The target is a CENP-V/GFA domain-containing protein from a marine metagenome.

Target sequence: MEKSKKLKTDPHINLGSCLCGSVRFEISGAMSNIIFCHCTQCRKSTGNFVASVSVEKKYFNLIQDNKLKWYASSDEAERGFCSTCGSNLFWKPKQASYICVWAGSIDEPNDLKGEAHIFTAFAGNYYSIEDGLPQFEHDYPE

Starting antibody Fv, numbered sequentially along each chain: VH: QVQLVQSGAEVKKPGSSVKVSCKASGGSFSKGLLGYSWVRQAPGQGLEWMGGILPFPGFANYAQKFQGRVTITADESTSTAYMELSSLRSEDTAVYYCARAEKFTALKVWGQGTTVTVSS VL: DIQMTQSPSSVSTSVGDRVTITCRASQDIYKQLAWYQQKPGKAPKLLIYDATKLQSGVPSRFSGSGSGTDFTLTISTLQPEDFATYYCQQYLKYPWTFGGGTKVDIK

Predicted starting complex, target first:
């Protein structure tokens, strides 16, 4: 579970895209702070830990999606990617009101900031976490 | 500053093809995810976006009107983008511009234009 | 596709006048809109990007306003060199599209 508990209360419109632009989206409400997820699925699917931003589904809108595909990574969630350029973009739990967007797909400038690292028990052996943010070996505490 | 220099004017017969080049000089060709658009303007008419390309990874997108007749390519080694329009007809008589921008930004740099005349 | 509708198609005006040109998008394009100036025989020149931001080297008498679907280019005090055709363009999603243009002529 990659949802931040600390949502911003000052929403504004943010746009985003995949590398090639064939997937375009809008976020019309509050974005969470970034939760860095080091789980094995995130590392295998993206090539490293991910910078995850949680957004209520009602604020998430696909502007252009004809190349967007979904991979059912578990019974409970699917991962969205661009079939043209391969960009990994989204993690969508089926039973939750939120969707996770990978921060690198969100257009700059934006006000995103890191909050914490989760699933550090599965962190790669090729990097160190030295940013001083809280680290949790498993999911984010309630 | 970067300049976009296009190939020279062409006179073509109906049914033939034309390939216009657009060379970037004085700066990077593809740094910062630069995209190259092709925009045409028939005599006395407005601007019409035909399509564009991100040279890396080579993704091209086309306006529906030109799908199937236009091919847009890029050559990193020569810093040159190309637009080829096939099955020419008199309505394709126009000035063809190349222009570039970072993805989803405004077109800051424009080539000088290439006049293509299609006549029998 | 996002249709961009400009009005008026032409305007006859005098040096010193205030000129207002409008552009309407067929759907919300947020601020992903540019304005270009084109003189006869020349390539277009970028004036305004992101709906309201003045491109470097463009005189401050040019301004852009609006967001969403309705946008305006204003020339506060028209100069002789401002007689040209002006185009809006959206870059929210592919295919990118231009407005039909507004010709600003001397009266």
């Amino acid at each position: 579970m990659e949802k931040s508990k600390k949502l911003k209360t000052d929403p504004h419109i943010n746009l985003g895209s995949c590398l090639c632009g064939s997937v375009r989206f809008e976020i019309s409400g509050a974005m969470s702070n970034i939760i860095f997820c080091h789980c094995t699925q995130c590392r295998k699917s993206t090539g490293n830990f991910v910078a995850s931003v949680s957004v209520e589904k009602k604020y998430f809108n696909l502007i252009q999606d004809n190349k967007l595909k979904w991979y059912a990574s578990s019974d409970e969630a699917e991962r969205g990617f661009c079939s043209t350029c391969g960009s990994n973009l989204f993690w969508k739990p089926k039973q939750a009101s939120y969707i996770c967007v990978w921060a690198g797909s969100i257009d700059e400038p934006n006000d995103l900031k890191g909050e914490a690292h989760i699933f550090t028990a599965f962190a790669g052996n090729y990097y160190s976490i030295e940013d001083g943010l809280p680290q949790f070996e498993h999911d984010y505490p309630e | 500053q970067v300049q976009l220099v296009q190939s020279g004017a062409e006179v073509k017969k109906p049914g033939s093809s034309v390939k216009v080049s657009c060379k970037a000089s004085g700066g990077s060709f593809s740094k910062g995810l630069l995209g190259y658009s092709w925009v045409r303007q028939a005599p006395g008419q407005g601007l019409e976006w035909m399509g564009g390309i991100l040279p890396f990874p080579g993704f091209a997108n086309y306006a529906q009107k030109f799908q199937g007749r236009v091919t847009i390519t890029a050559d990193e080694s020569t810093s040159t983008a190309y637009m080829e329009l096939s099955s020419l007809r008199s309505e394709d008589t126009a000035v063809y511009y190349c222009a570039r921008a970072e993805k989803f930004t405004a077109l800051k740099v424009w080539g000088q234009g290439t006049t293509v005349t299609v006549s029998s | 596709d996002i249709q961009m509708t400009q009005s008026p198609s032409s305007v006859s005006t005098s040096v010193g006048d205030r000129v207002t040109i409008t552009c309407r998008a067929s759907q919300d394009i947020y601020k992903q809109l540019a304005w270009y100036q084109q003189k006869p025989g020349k390539a277009p020149k970028l004036l305004i990007y992101d709906a309201t931001k003045l491109q470097s080297g463009v005189p401050s008498r040019f301004s852009g306003s609006g967001s969403g679907t309705d946008f305006t280019l204003t020339i506060s005090t028209l100069q002789p060199e401002d007689f040209a055709t002006y185009y809006c363009q959206q870059y929210l999603k592919y295919p990118w599209t231009f407005g039909g243009g507004t010709k600003v002529d001397i009266k």

Every structure is modeled, and every verdict on binding is a prediction drawn from the modeled interface rather than a measurement.

## Trial 1: light K93I

Light Lys93, in CDR-L3, rests against target Ile63 and Gln64. The swap K93I is predicted to boost binding, and the variant becomes the incumbent, the design on which further swaps are made. Isoleucine keeps both contacts and adds target Arg24. It probably suits the nonpolar parts of these strand residues, while removing a positive charge near the arginine.

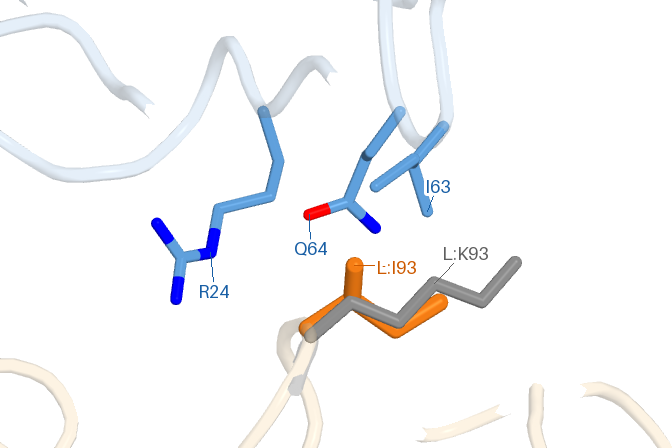
Light K93I, with the old side chain in gray, the new in orange, and target Arg24, Ile63 and Gln64 in blue. Throughout, dashed lines are the polar contacts of just the one model drawn; some don't hold up in repeat predictions, and the text doesn't count them.

## Trial 2: heavy F59R

Heavy F59R replaces a CDR-H2 ring that lies against target Cys20 and Thr84. The variant comes out far behind in the prediction and is dropped. It cannot be placed reliably on the target, so its contacts are unknown, but a flexible, charged arginine is plausibly a poor substitute for aromatic packing.

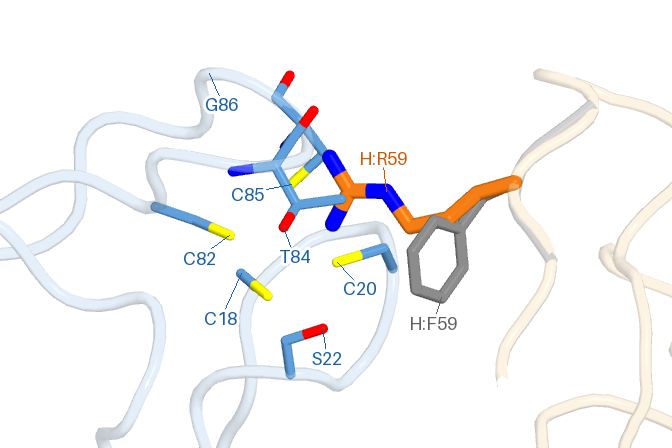
Heavy F59R laid onto the incumbent's pose, with target residues including Cys20 and Thr84.

## Trial 3: heavy L54I and P57I

Two CDR-H2 swaps, heavy L54I and P57I, alter residues that contact target Cys20 and Leu19, respectively. Predicted binding is improved, and both are kept. Heavy Ile57 now spans Leu19 and Cys20, whereas heavy Ile54 only grazes Cys20. Broader coverage of this hydrophobic target loop may explain the gain, although neither swap is tested alone.

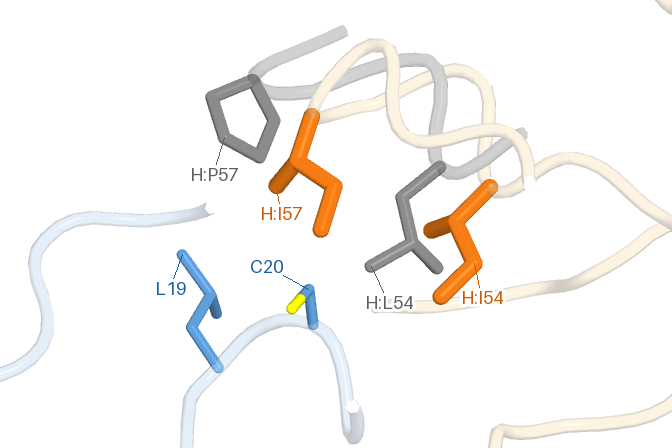
Heavy L54I and P57I beside target Leu19 and Cys20.

## Trial 4: light I93F

Light I93F puts an aromatic ring where isoleucine meets target Arg24, Ile63 and Gln64. The swap is computed to be strongly unfavorable, so light Ile93 stays. No dependable pose emerges. Since both side chains are hydrophobic, the likely difficulty is the size and rigid shape of the ring.

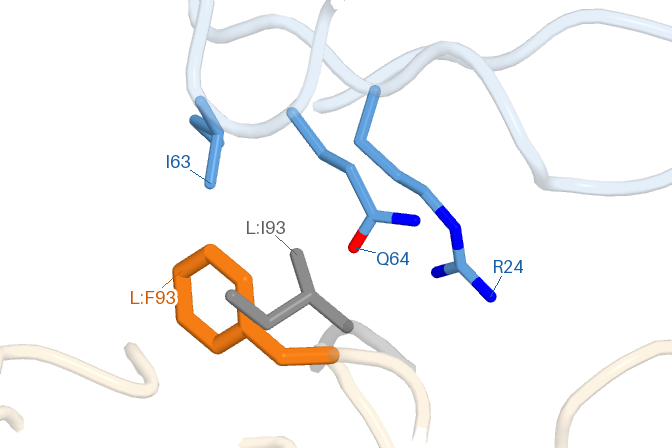
Light I93F with target Arg24, Ile63 and Gln64.

## Trial 5: heavy L33W and I57S, light L92A

Heavy L33W enlarges a CDR-H1 residue touching target Leu19, heavy I57S shrinks one covering Leu19 and Cys20, and light L92A trims one that contacts target Ile63 and hydrogen-bonds through its backbone to Arg24. Predicted binding is sharply reduced, and the incumbent stands. The variant's placement is uncertain. Crowding by tryptophan and lost hydrophobic packing are both plausible causes, but cannot be separated.

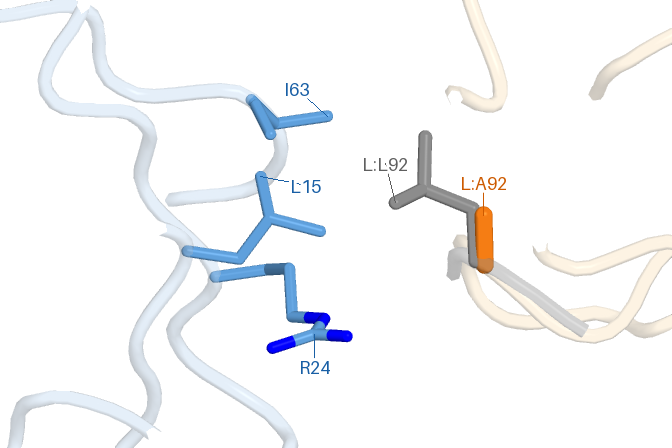
Light L92A, with the variant laid onto the incumbent's pose, near target Leu15, Arg24 and Ile63.

## Trial 6: heavy K31S, G35M and K103L

Heavy K31S and G35M change CDR-H1 residues with no lasting target contact. Heavy K103L, in CDR-H3, removes a lysine that hydrogen-bonds to target Ser17 and the backbone of Cys18 and Leu19. The combination comes out ahead in the prediction, and all three swaps are carried forward.

Heavy Ser31 and Met35 still make no consistent contact, heavy Leu103 only brushes target Leu19, Cys20 and Gly21, and light Tyr94 gains packing against target Ser22. These contacts do not readily explain the gain. The lysine's hydrogen bonds may not have repaid the cost of drawing its charge out of water, but no single swap can be credited.

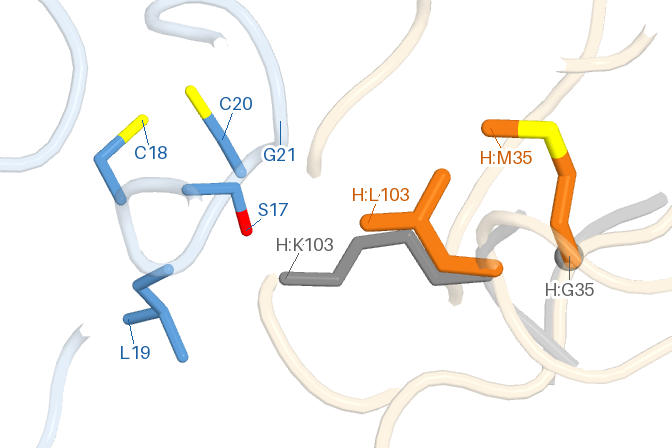
Heavy K103L and G35M with target Ser17 through Gly21.

## Trial 7: heavy L103I

Heavy L103I moves the branch point of a side chain that lightly touches target Leu19, Cys20 and Gly21. Predicted binding is essentially unchanged, and the incumbent keeps leucine. Isoleucine makes the same glancing contacts, suggesting a fit too loose to distinguish the isomers.

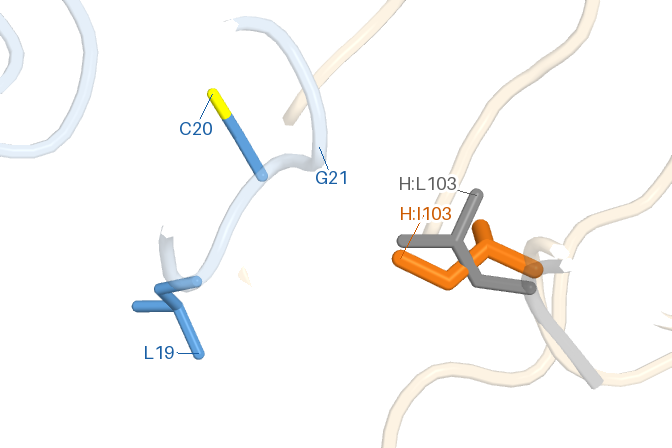
Heavy L103I beside target Leu19, Cys20 and Gly21.

## Trial 8: heavy L103K and F104L

Heavy L103K restores lysine where leucine skims target Leu19 through Gly21, while heavy F104L replaces a ring lying across target Ser17, Gly21 and Arg24. The pair is predicted to diminish binding and is discarded. Lysine regains its hydrogen bond to Ser17 and packs against Leu19 and Cys20, but heavy Leu104 reaches only Arg24. The ring's lost coverage may matter more than the recovered contacts.

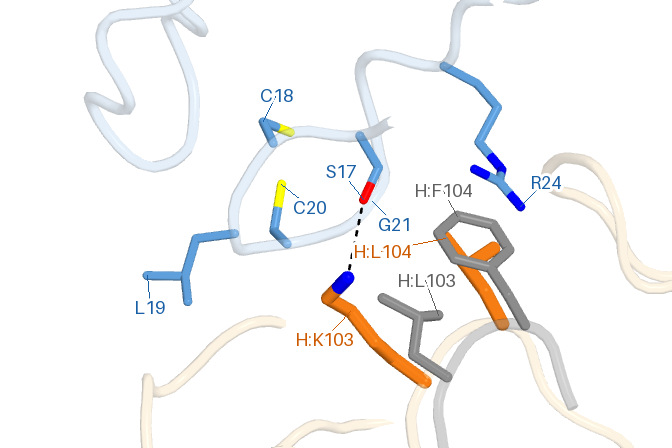
Heavy L103K and F104L with target Ser17 through Gly21 and Arg24.

## Trial 9: heavy F104I, light Q32Y

Heavy F104I replaces the same ring over target Ser17, Gly21 and Arg24, and light Q32Y changes a CDR-L1 glutamine resting on target Leu15. Together they are computed to be highly unfavorable, and neither is kept. Tyrosine maintains the Leu15 contact, but heavy Ile104 retains only Arg24, and light Ile93 loses target Ile63. Packing appears to suffer on both chains, though this trial alone cannot say which swap is responsible.

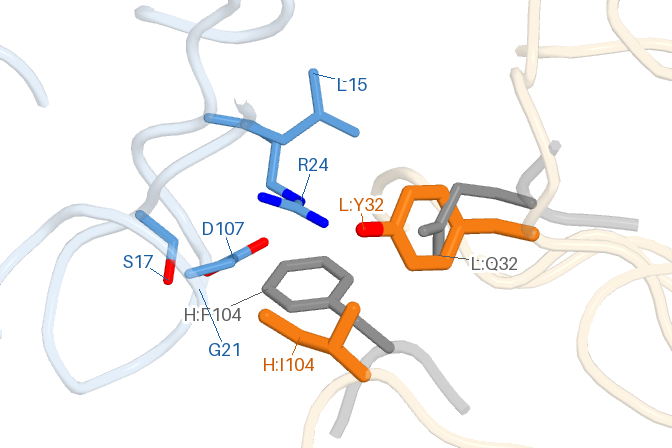
Heavy F104I and light Q32Y with target Leu15, Ser17, Gly21, Arg24 and Asp107.

## Trial 10: heavy L33I and I54M

Heavy L33I alters the leucine against target Leu19, and heavy I54M lengthens a residue that just reaches target Cys20. The variant comes out about level in the prediction, leaving the incumbent in place. Methionine packs more fully against Cys20, while heavy Ile33 nearly loses Leu19. The effects may cancel, or both may be small.

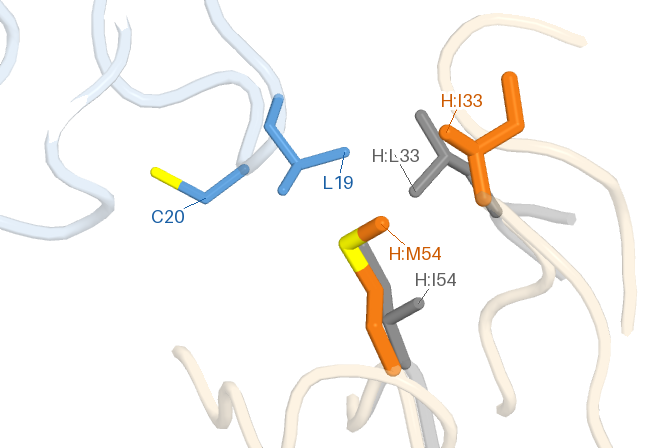
Heavy L33I and I54M beside target Leu19 and Cys20.

## Trial 11: light Q32Y

Light Q32Y now replaces the glutamine on target Leu15 with no accompanying swap. Predicted binding is about unchanged, and glutamine stays. Tyrosine keeps the Leu15 contact and adds a hydrogen bond to target Arg24, which perhaps only replaces bonds to water. This points to heavy F104I, alone or in combination, as the likely source of the loss in trial 9.

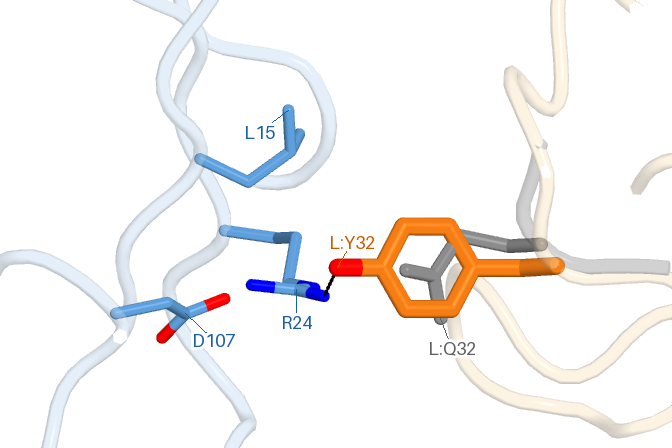
Light Q32Y with target Leu15, Arg24 and Asp107.

## Trial 12: heavy F59V and F104L, light Y94Q

Heavy F59V replaces the ring on target Cys20 and Thr84, and heavy F104L the ring on Ser17, Gly21 and Arg24. Light Y94Q replaces a tyrosine that covers target Gly21 and Ser22, hydrogen-bonds to the Cys20 backbone, and bonds through its own backbone to Gln64. The swaps are predicted to diminish binding greatly, and none is adopted.

Heavy Val59 keeps only Cys20, heavy Leu104 only Gly21, and light Gln94 preserves the hydrogen bonds but loses the packing. Elsewhere, heavy Ile54 settles against Cys20, and light Gln32 and Leu92 gain contacts with Arg24. These additions apparently cannot replace three broad aromatic surfaces.

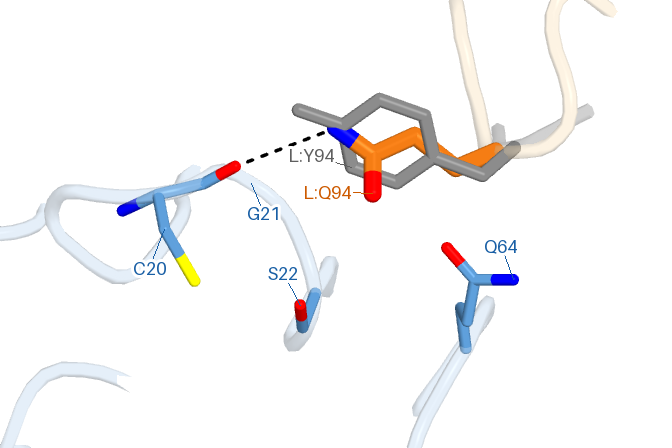
Light Y94Q with target Cys20, Gly21, Ser22 and Gln64.

## Trial 13: heavy F104A, light Q32W and I93Q

Heavy F104A removes the ring over target Ser17, Gly21 and Arg24. Light Q32W enlarges the residue on target Leu15, and light I93Q makes the one on Arg24, Ile63 and Gln64 polar. In the prediction, this variant comes out far behind the incumbent and is set aside. With no trustworthy pose, lost nonpolar packing and added bulk remain only possible explanations.

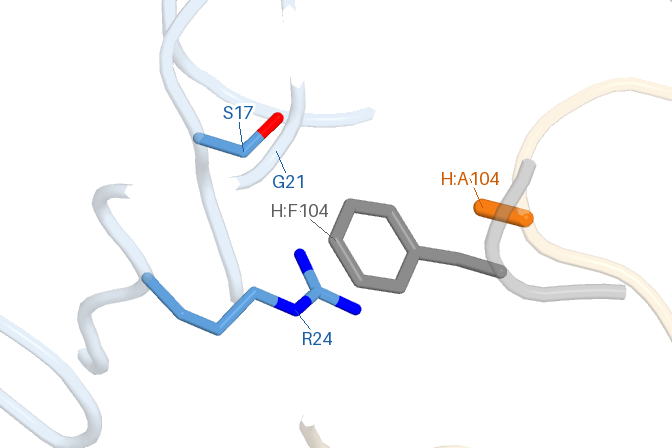
Heavy F104A, with the variant laid onto the incumbent's pose, near target Ser17, Gly21 and Arg24.

## Trial 14: heavy F104Q

Heavy F104Q, by itself, puts a polar amide in place of the ring on target Ser17, Gly21 and Arg24. Predicted binding is greatly reduced, so phenylalanine remains. The new glutamine packs against Arg24 and hydrogen-bonds to it, and light Gln32 also gains a bond to that arginine, but the Ser17 and Gly21 contacts disappear. Extra hydrogen bonds seem a poor exchange for the ring's coverage.

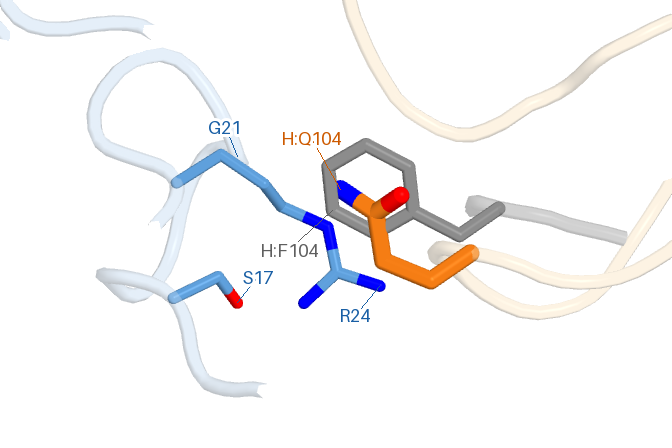
Heavy F104Q beside target Ser17, Gly21 and Arg24.

## Trial 15: heavy F104L

Heavy F104L alone substitutes a smaller hydrophobic side chain for the ring on target Ser17, Gly21 and Arg24. The swap is computed to be unfavorable and is not kept. Leucine holds only Arg24, although heavy Leu103 now packs against target Cys20. This swap could therefore account for the loss in trial 8. Its penalty is milder than glutamine's, suggesting that hydrophobicity helps, while the isoleucine variant of trial 9 hints that shape also matters.

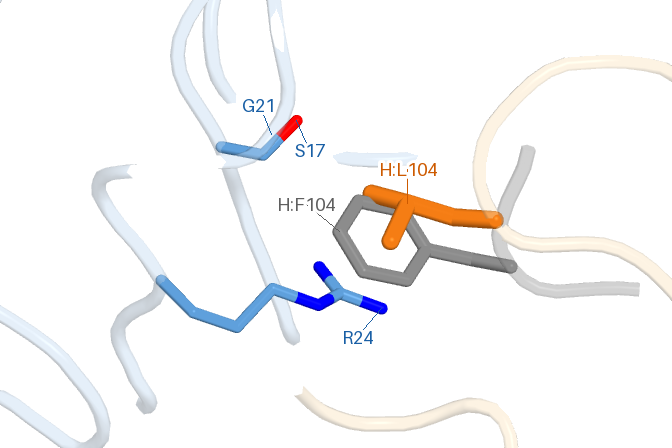
Heavy F104L beside target Ser17, Gly21 and Arg24.

## The resulting design

The best design overall is the incumbent from trial 6, carrying heavy K31S, G35M, L54I, P57I and K103L, and light K93I. Its predicted binding is greatly improved over the start, and its interface is modeled with confidence.

Final sequence: VH: QVQLVQSGAEVKKPGSSVKVSCKASGGSFSSGLLMYSWVRQAPGQGLEWMGGIIPFIGFANYAQKFQGRVTITADESTSTAYMELSSLRSEDTAVYYCARAELFTALKVWGQGTTVTVSS VL: DIQMTQSPSSVSTSVGDRVTITCRASQDIYKQLAWYQQKPGKAPKLLIYDATKLQSGVPSRFSGSGSGTDFTLTISTLQPEDFATYYCQQYLIYPWTFGGGTKVDIK

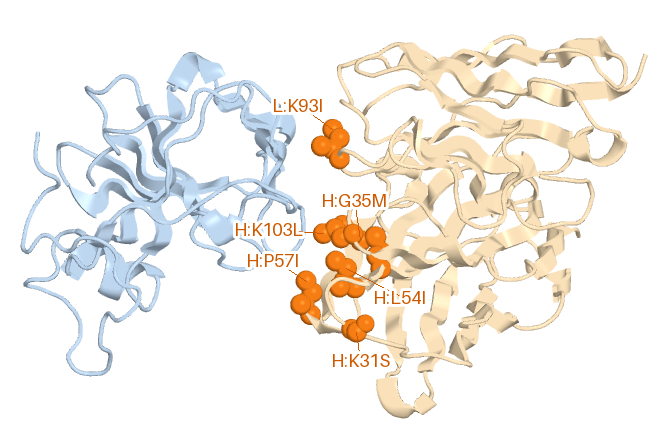
The final complex, with the target in pale blue, the binder in pale orange, and side chains that differ from the start as orange spheres.

The predictions favor hydrophobic coverage of the target loop from Leu19 to Ser22 and the neighboring strands. The clearest preference is for phenylalanine at heavy 104, spanning target Ser17, Gly21 and Arg24. They also favor heavy Phe59 on target Cys20 and Thr84, and a medium-sized aliphatic residue, isoleucine, at light 93 against target Arg24, Ile63 and Gln64.

Other contacts are present in the best model but untested singly. Aliphatic heavy Leu33 and Ile57 cover target Leu19, and aromatic light Tyr94 covers Gly21 and Ser22. Light Leu92 meets target Ile63 and bonds through its backbone to Arg24, while light Tyr30 lies across target Ile13, Leu15 and Ile63 and hydrogen-bonds to Glu26. There is some latitude at heavy 103, which accepts leucine or isoleucine, and light 32, which accepts glutamine or tyrosine.

The predictions argue against arginine at heavy 59, a bulky ring at light 93, and smaller or polar side chains at heavy 104, even when they bring new hydrogen bonds.